# Editing a nanobody against a Bacteroidota L,D-transpeptidase domain

The target is a Bacteroidota protein containing an L,D-transpeptidase catalytic domain. The site is made mostly of loops, with a few strand residues, and mixes charged, polar and hydrophobic side chains.

Target sequence: MLQRTLIPAILLWCSFSACNSNSTEDRQPPDYIPPQCTQLLWVQVLHPSDTVGQLVCFERMDAEWHSKDTFRVSIGRNGLAAAEGSQQQLTLKSVKQEGDGCSPAGLFPLLFVFGYAPSIATQMEYRTMQEDDICVDDLFSADYNQHVSALASRNNSHEKMRRKDEQYKLGIWVGYNAEPVVPGNGSCIFLHIWKKENAPTSGCTAMAEEDMMTILQWLDKDAHPYLLQTTP

Starting nanobody: QVQLVETGGGLVQPGGSLKLSCAASGSIDDNYVFGWYRQAPGKQRELVATMKGGVGLYSEDSVKGRFTISRDNAKNTVYLQMNSLKPEDTAVYYCNAHPKHGSDDEYWGQGTQVTVSS

This is the structural model for those sequences.
């Protein structure tokens, strides 16, 4: 009877040791995020002129940030421009202005959710948009960058917040240029539903409807959520 | 379907003025952003000025105080008044119209040459 001597399983050991490269550095939110903010939407755009990027959802637990879902987004047709006074002015040459076709790079609070339905299930403040709901983008109007009724506003230019399409069916009002409002620095910046996959905007950040719904089910006003938009 | 047609380009001496016109054929709703772009030889196309509704929104820093965008809704025409022209303003100037949001039709004109030279 021949018994084969078994060779030790050293070869099995070697195959597992080659897989230990999963310690890649995940990008962490920067230290300047307000301490009360425990939910962050981080839009990461590879190059300043790109019109697409990735939105990474983060939550802070025990002083540590943990990434969650990642979604594809589109931004302004002319890419990113730094918000005046932002950290991103240190690396970006362009500063955002009204009508430049850029999304603002910087850190901004998420103020409220809006949409067409009379109500939605959300932990954020929700505002239903009617036919007279507008955002004023006339830099000479007293209502510049405000949500107002068209019946109560004097202006020569605005966005209708209830569109004929579904782009504003669900959205989030971004607190860009809001406290204080500086005329000409840009207006009417939202997260909203894109008209079609990857379609660039004039300054908003847009995504698929199902991705918006996932974000809205997660967001909580008591988490003081922010939007951060940067290049690497 | 909309077509944009630029006119008013030409040769002008430094310090001179030109007024470009961009006539639109067909109805463009007031949610469209109108813009003037320019492209000098060997350079990237750059945004010069934009407007929406009756309001100018953006002017590139090197043209502020010299160039003015305006619109005549009755004539469906957008203008670029260019004053105090400099040799570095030499470029092909393009009219553009795009919807405020989304991927619907964006319109470009054919371009008109502006040359600032002695």
């Amino acid at each position: 009877m021949l018994q084969r001597t078994l060779i030790p399983a050293i070869l099995l050991w070697c195959s597992f040791s080659a897989c230990n490269s999963n310690s890649t550095e995940d990008r962490q939110p920067p230290d300047y995020i307000p301490p009360q903010c425990t939910q962050l939407l981080w839009v990461q755009v590879l190059h300043p002129s790109d019109t697409v990027g990735q939105l990474v959802c983060f939550e802070r637990m025990d002083a540590e940030w943990h990434s969650k879902d990642t979604f594809r987004v589109s931004i302004g047709r002319n890419g990113l421009a730094a918000a005046e006074g932002s950290q991103q002015q240190l690396t970006l040459k362009s500063v955002k202005q009204e009508g430049d076709g850029c999304s603002p790079a910087g850190l901004f609070p998420l103020l409220f959710v809006f949409g067409y339905a009379p109500s939605i299930a959300t932990q954020m403040e929700y505002r239903t948009m009617q036919e007279d709901d507008i955002c004023v983008d006339d830099l000479f109007s007293a209502d510049y960058n405000q949500h107002v009724s068209a019946l109560a506003s004097r202006n020569n230019s605005h966005e209708k917040m209830r569109r004929k399409d579904e782009q504003y069916k669900l959205g989030i009002w971004v607190g860009y240029n809001a406290e204080p409002v500086v005329p000409g620095n840009g207006s009417c910046i939202f997260l909203h539903i894109w008209k079609k996959e990857n379609a660039p905007t004039s300054g908003c950040t847009a995504m698929a409807e199902e991705d918006m719904m996932t974000i809205l089910q997660w967001l909580d006003k008591d988490a003081h959520p922010y939007l951060l938009q940067t290049t690497p | 379907q909309v077509q944009l047609v630029e006119t008013g380009g030409g040769l002008v001496q430094p310090g001179g003025s030109l007024k470009l016109s961009c006539a639109a054929s067909g109805s463009i709703d007031d949610n469209y952003v109108f813009g003037w772009y320019r492209q000098a030889p060997g350079k990237q196309r750059e945004l010069v000025a934009t407007m929406k509704g009756g309001v100018g929104l953006y002017s590139e820093d090197s043209v502020k105080g010299r160039f003015t965008i305006s619109r005549d809704n009755a004539k469906n025409t957008v203008y670029l008044q260019m004053n105090s022209l400099k040799p570095e303003d030499t470029a092909v100037y393009y009219c553009n119209a795009h919807p405020k949001h989304g991927s619907d039709d964006e319109y470009w004109g054919q371009g008109t040459q502006v040359t600032v030279s002695s």

All structures and effects here are computed, from predicted complexes assessed at their interface, and none is measured. Residues are numbered sequentially along each chain, not by an antibody scheme. Each mutant is made from the best design so far and compared with it.

1. Q: What happens when the binder's leucine 57, in CDR2, is changed to arginine? A: The edit is predicted to be neutral. Leu57 rests against the target's Glu98 and Gly99. In a shifted pose, arginine lies against target Gln97 and Gly184 instead, forming no salt bridge. Gains and losses elsewhere appear to cancel, and leucine stays.

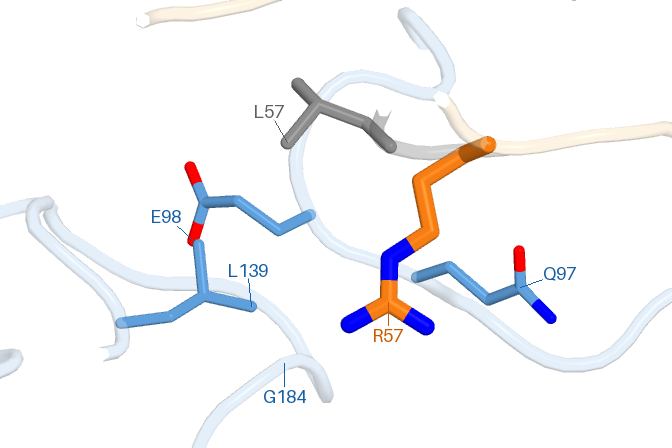
Leucine 57 (old side chain, gray) to arginine (new, orange), with target Gln97, Glu98 and Gly184 (blue). These views use one predicted model apiece and draw its polar contacts as dashes; only those that persist from model to model count as bonds in the text.

2. Q: What about aspartate 104 to glycine, in CDR3? A: Computed binding goes up. A salt bridge to the target's Lys195 gives way to a backbone-to-backbone hydrogen bond with its Pro200. Binder His101 and Ser103 also gain hydrogen bonds, to target Asp137 and Gln167. Glycine's flexibility may let the loop settle more closely. The edit is kept.

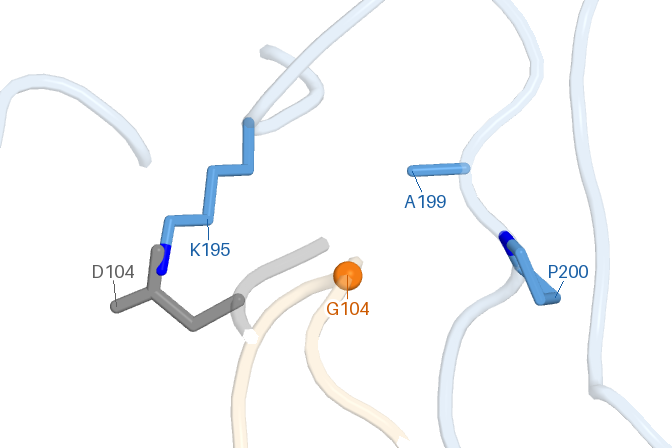
Aspartate 104 to glycine, with target Lys195, Ala199 and Pro200.

3. Q: What comes of combining lysine 52 to asparagine and glycine 56 to proline, in CDR2, with serine 103 to aspartate, in CDR3? A: The calculation strongly disfavors this mutant and cannot place it reliably. Beforehand, Lys52 forms a salt bridge with target Asp137, Gly56 has no consistent partner, and Ser103 sits against target Trp194 while hydrogen bonding to Gln167 and the Lys195 backbone. Losing the bridge or crowding the serine's space could matter, but the causes cannot be separated. All three edits are dropped.

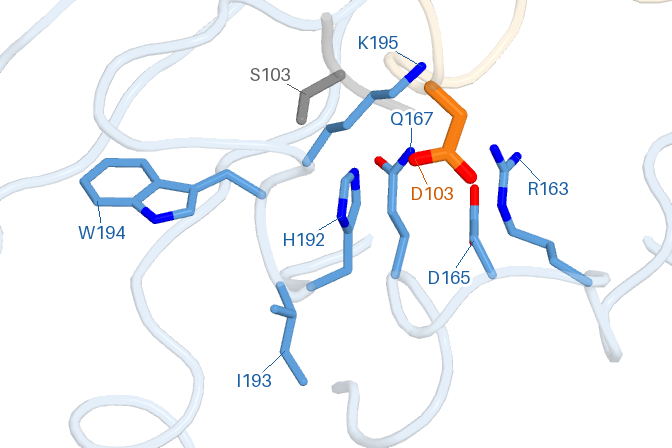
Serine 103 to aspartate, overlaid on the earlier pose, with target Gln167, Trp194 and Lys195.

4. Q: How does glutamate 106 to tryptophan, in CDR3, fare? A: It is predicted to be highly deleterious, with no trustworthy pose emerging. Glu106 pairs with the target's Arg77, and a bulky, uncharged ring cannot make that salt bridge, which plausibly explains the result. Glutamate stays.

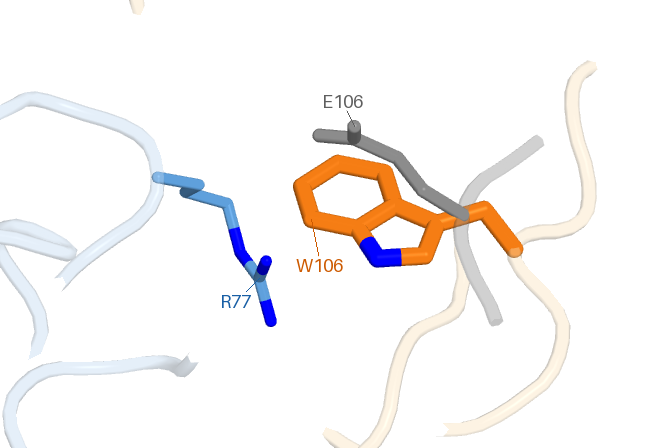
Glutamate 106 to tryptophan, with target Arg77.

5. Q: And glutamate 106 to aspartate? A: The predicted effect is positive. The shorter acid keeps the salt bridge to target Arg77 and also nestles against it. Next door, binder Asp105 gains a salt bridge to target Lys196, although binder Lys100 loses one to target Glu98. The shorter reach may draw this end of CDR3 closer. Asp106 is carried forward.

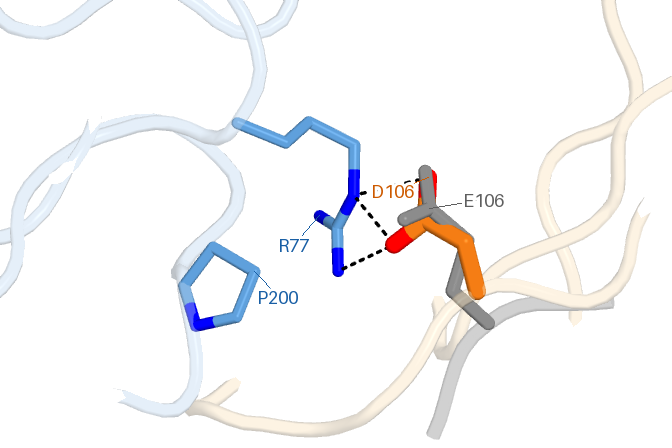
Glutamate 106 to aspartate, with target Arg77 and Pro200.

6. Q: What does aspartate 105 to phenylalanine, in CDR3, do? A: Computed binding goes down sharply. The salt bridge to target Lys196 disappears, and the ring finds no lasting contact. The pose shifts, and binder Ser103 and Gly104 each lose a hydrogen bond, suggesting that the acid helps anchor the loop. Aspartate remains.

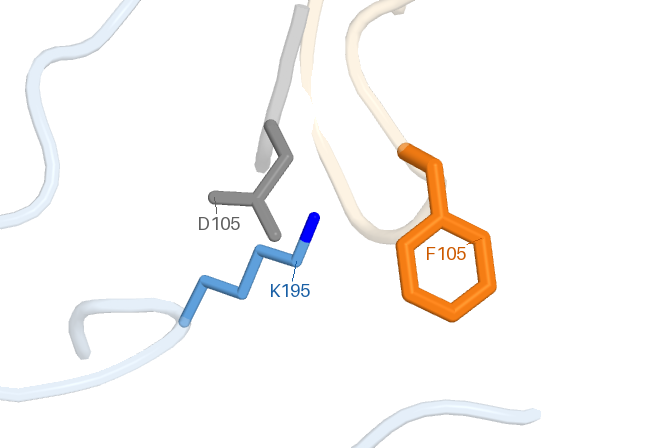
Aspartate 105 to phenylalanine, with target Lys195.

7. Q: What is the effect of glycine 54 to aspartate, in CDR2? A: Computed binding is essentially unchanged. Neither residue touches the target consistently, so the added charge seems to have nothing to act on. The best design so far keeps glycine.

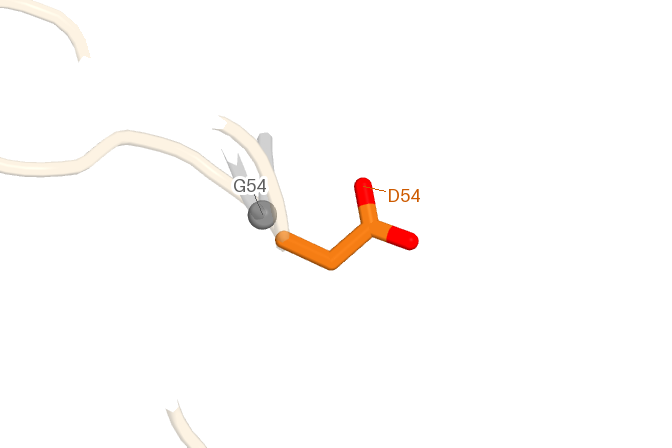
Glycine 54 to aspartate, with no target residue near enough to draw.

8. Q: How does serine 103 to asparagine, in CDR3, compare? A: It is predicted to impair binding severely. Like serine, asparagine touches target Trp194 and hydrogen bonds to Gln167 and the backbones of Lys195 and Ala199, and it adds packing against those last two. Farther off, binder Gln44 loses a hydrogen bond to target Ser49. These contacts do not explain so large a drop, though the space may be tight for a larger residue. Serine is retained.

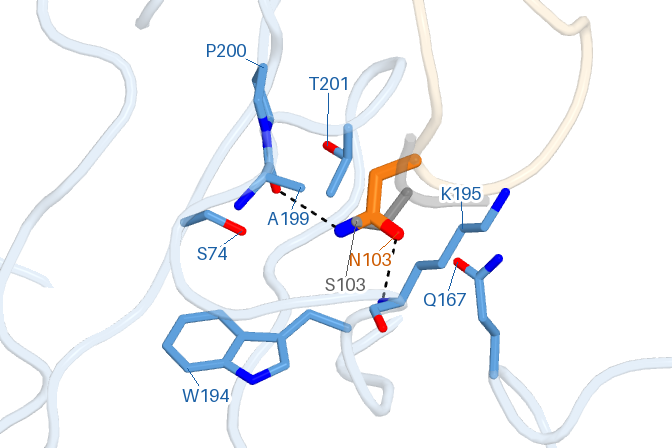
Serine 103 to asparagine, with target Gln167, Trp194, Lys195 and Ala199.

9. Q: What follows from valine 33 to isoleucine in CDR1, glycine 53 to serine in CDR2 and histidine 98 to phenylalanine in CDR3? A: The combination is favored by the calculation. Positions 33 and 53 previously have no regular partners; now Ile33 grazes target Ser202, and Ser53 brushes target Asn156 and Ser157. His98 touches and hydrogen bonds to target Arg77, whereas Phe98 spreads across Arg77, Pro200, Thr201 and Ser202, while binder Asn96 gains a hydrogen bond to Arg77. Broader packing may help, but no single edit can take the credit. All three are kept.

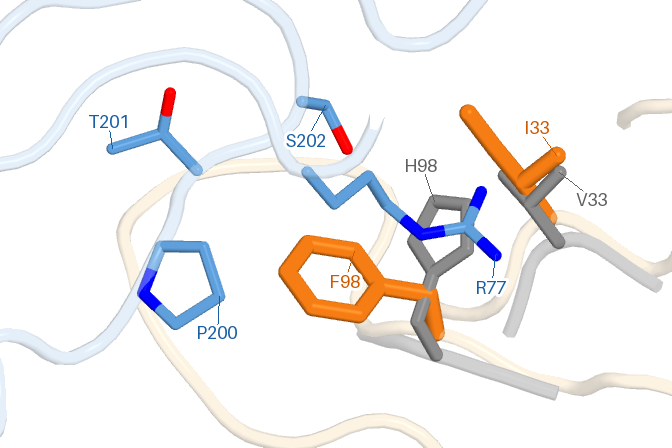
Histidine 98 to phenylalanine and valine 33 to isoleucine, with target Arg77, Pro200, Thr201 and Ser202.

10. Q: What about tyrosine 58 to leucine, in CDR2, together with phenylalanine 98 to glutamate and aspartate 106 to proline, in CDR3? A: The predicted effect is strongly negative. Leu58 loses the tyrosine's packing on target Gln97 and Asp100. Binder Glu98 forms a salt bridge with target Arg77 but gives up Pro200, Thr201 and Ser202. Pro106 only skims Arg77 and Pro200, without the aspartate's bridge. Neighboring CDR2 contacts also vanish, so the new bridge apparently cannot offset the combined losses. None of these edits is kept.

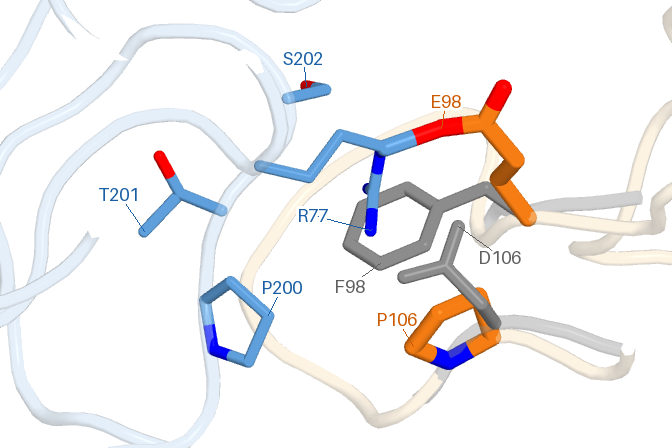
Phenylalanine 98 to glutamate and aspartate 106 to proline, with target Arg77, Pro200, Thr201 and Ser202.

11. Q: What happens with phenylalanine 98 to leucine? A: The calculation has no clear preference. Leucine still touches target Arg77 and Ser202 but no longer Pro200 or Thr201, and nearby hydrogen bonds rearrange. An aromatic ring seems dispensable here, though phenylalanine stays.

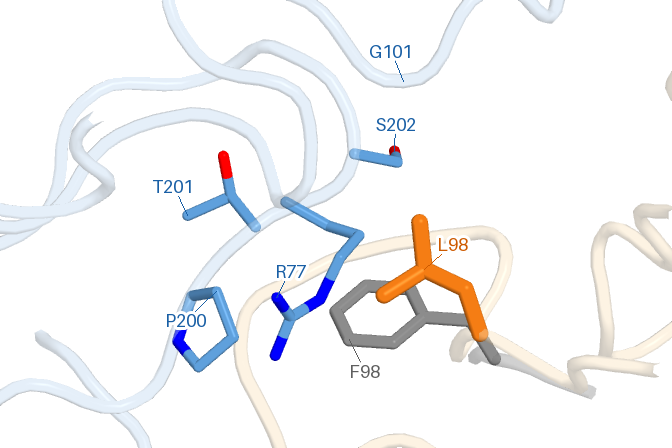
Phenylalanine 98 to leucine, with target Arg77, Pro200, Thr201 and Ser202.

12. Q: How does histidine 101 to arginine, in CDR3, turn out? A: Computed binding falls steeply. Both residues lie against target Glu159 and hydrogen bond through their backbone to target Arg163. Arginine, however, swaps the histidine's hydrogen bond to target Asp137 for one to the His158 backbone, and forms no salt bridge with either acid. It may be too long for this spot, so histidine remains.

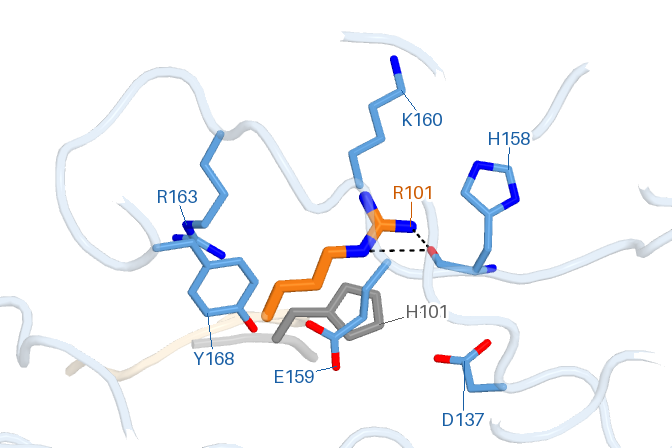
Histidine 101 to arginine, with target Asp137, His158, Glu159 and Arg163.

13. Q: And asparagine 96 to tyrosine, at the base of CDR3? A: This mutant is heavily disfavored by the calculation. Asparagine hydrogen bonds to target Arg77, while tyrosine merely leans on it. Binder Phe98 also loses touch with target Pro200 and Thr201. Leucine 98 is tolerated despite similar losses, so the tyrosine's bulk may be the larger problem. Asn96 stays.

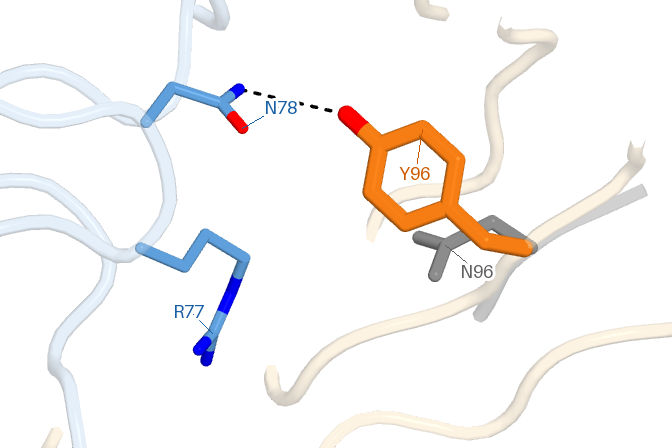
Asparagine 96 to tyrosine, with target Arg77 and Asn78.

14. Q: What does phenylalanine 98 to tryptophan do? A: The predicted effect is neutral. Tryptophan keeps the packing on target Arg77 and hydrogen bonds to Ser202, but loses Pro200 and Thr201. The position appears to accept hydrophobic side chains of several sizes, and phenylalanine is retained.

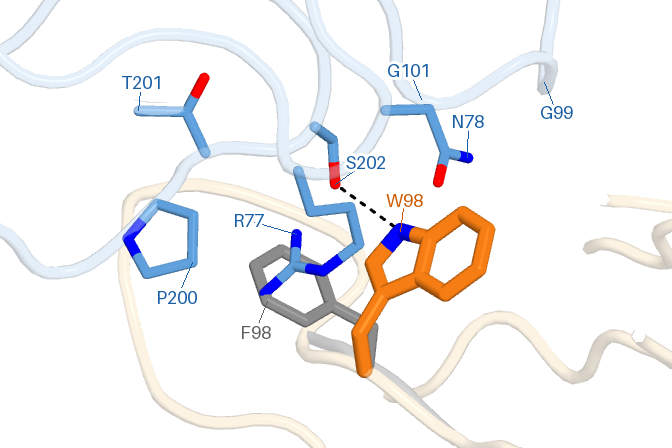
Phenylalanine 98 to tryptophan, with target Arg77, Pro200, Thr201 and Ser202.

15. Q: What is the result of glycine 56 to proline, in CDR2, on its own? A: It is predicted to improve binding, and is kept. Neither residue makes a stable target contact, so the contacts offer no direct explanation; proline may stiffen CDR2 in a useful shape. In CDR3, Ser103 gains a hydrogen bond to the target's Pro200 backbone. Although the background differs, this suggests that the trouble in mutant 3 lies with its other edits.

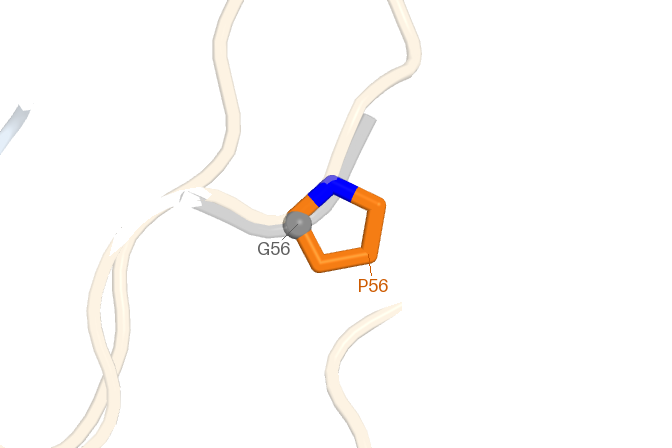
Glycine 56 to proline, with no target residue near enough to draw.

Mutant 15 is the best design overall, with a confidently modelled interface and computed binding far above the start. It carries Ile33, Ser53, Pro56, Phe98, Gly104 and Asp106.

Final nanobody: QVQLVETGGGLVQPGGSLKLSCAASGSIDDNYIFGWYRQAPGKQRELVATMKSGVPLYSEDSVKGRFTISRDNAKNTVYLQMNSLKPEDTAVYYCNAFPKHGSGDDYWGQGTQVTVSS

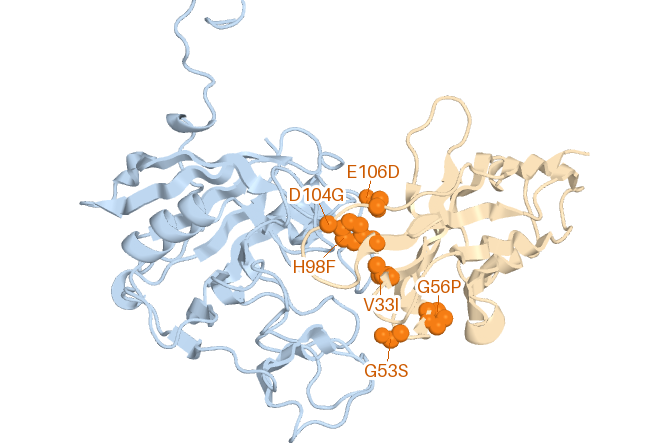
The final complex, with the target in pale blue, the binder in pale orange and changed side chains as orange spheres.

So what does this target want? The predictions favor surrounding its Arg77 with a short acid at binder position 106, a small hydrogen-bonding residue at 96 and a hydrophobic one at 98, where phenylalanine, leucine and tryptophan do similarly. Along the rest of CDR3, they favor histidine at 101 for target Asp137, serine at 103 beside target Trp194, glycine at 104 against target Pro200 and an acid at 105 for target Lys196.

In CDR2, the predictions favor proline at 56, while positions 54 and 57 tolerate the edits tried. Binder Lys52 pairs with target Glu98 and Asp137, and binder Tyr58 covers target Gln97 and Asp100, though neither is tested alone. In the framework, the untested Tyr37 and Leu47 meet target Asn78 and Asp100, respectively.

The calculations argue against aromatic replacements for the acids at 105 and 106, and against larger side chains at 96, 101 and 103, even when they offer extra contacts or a seemingly complementary charge.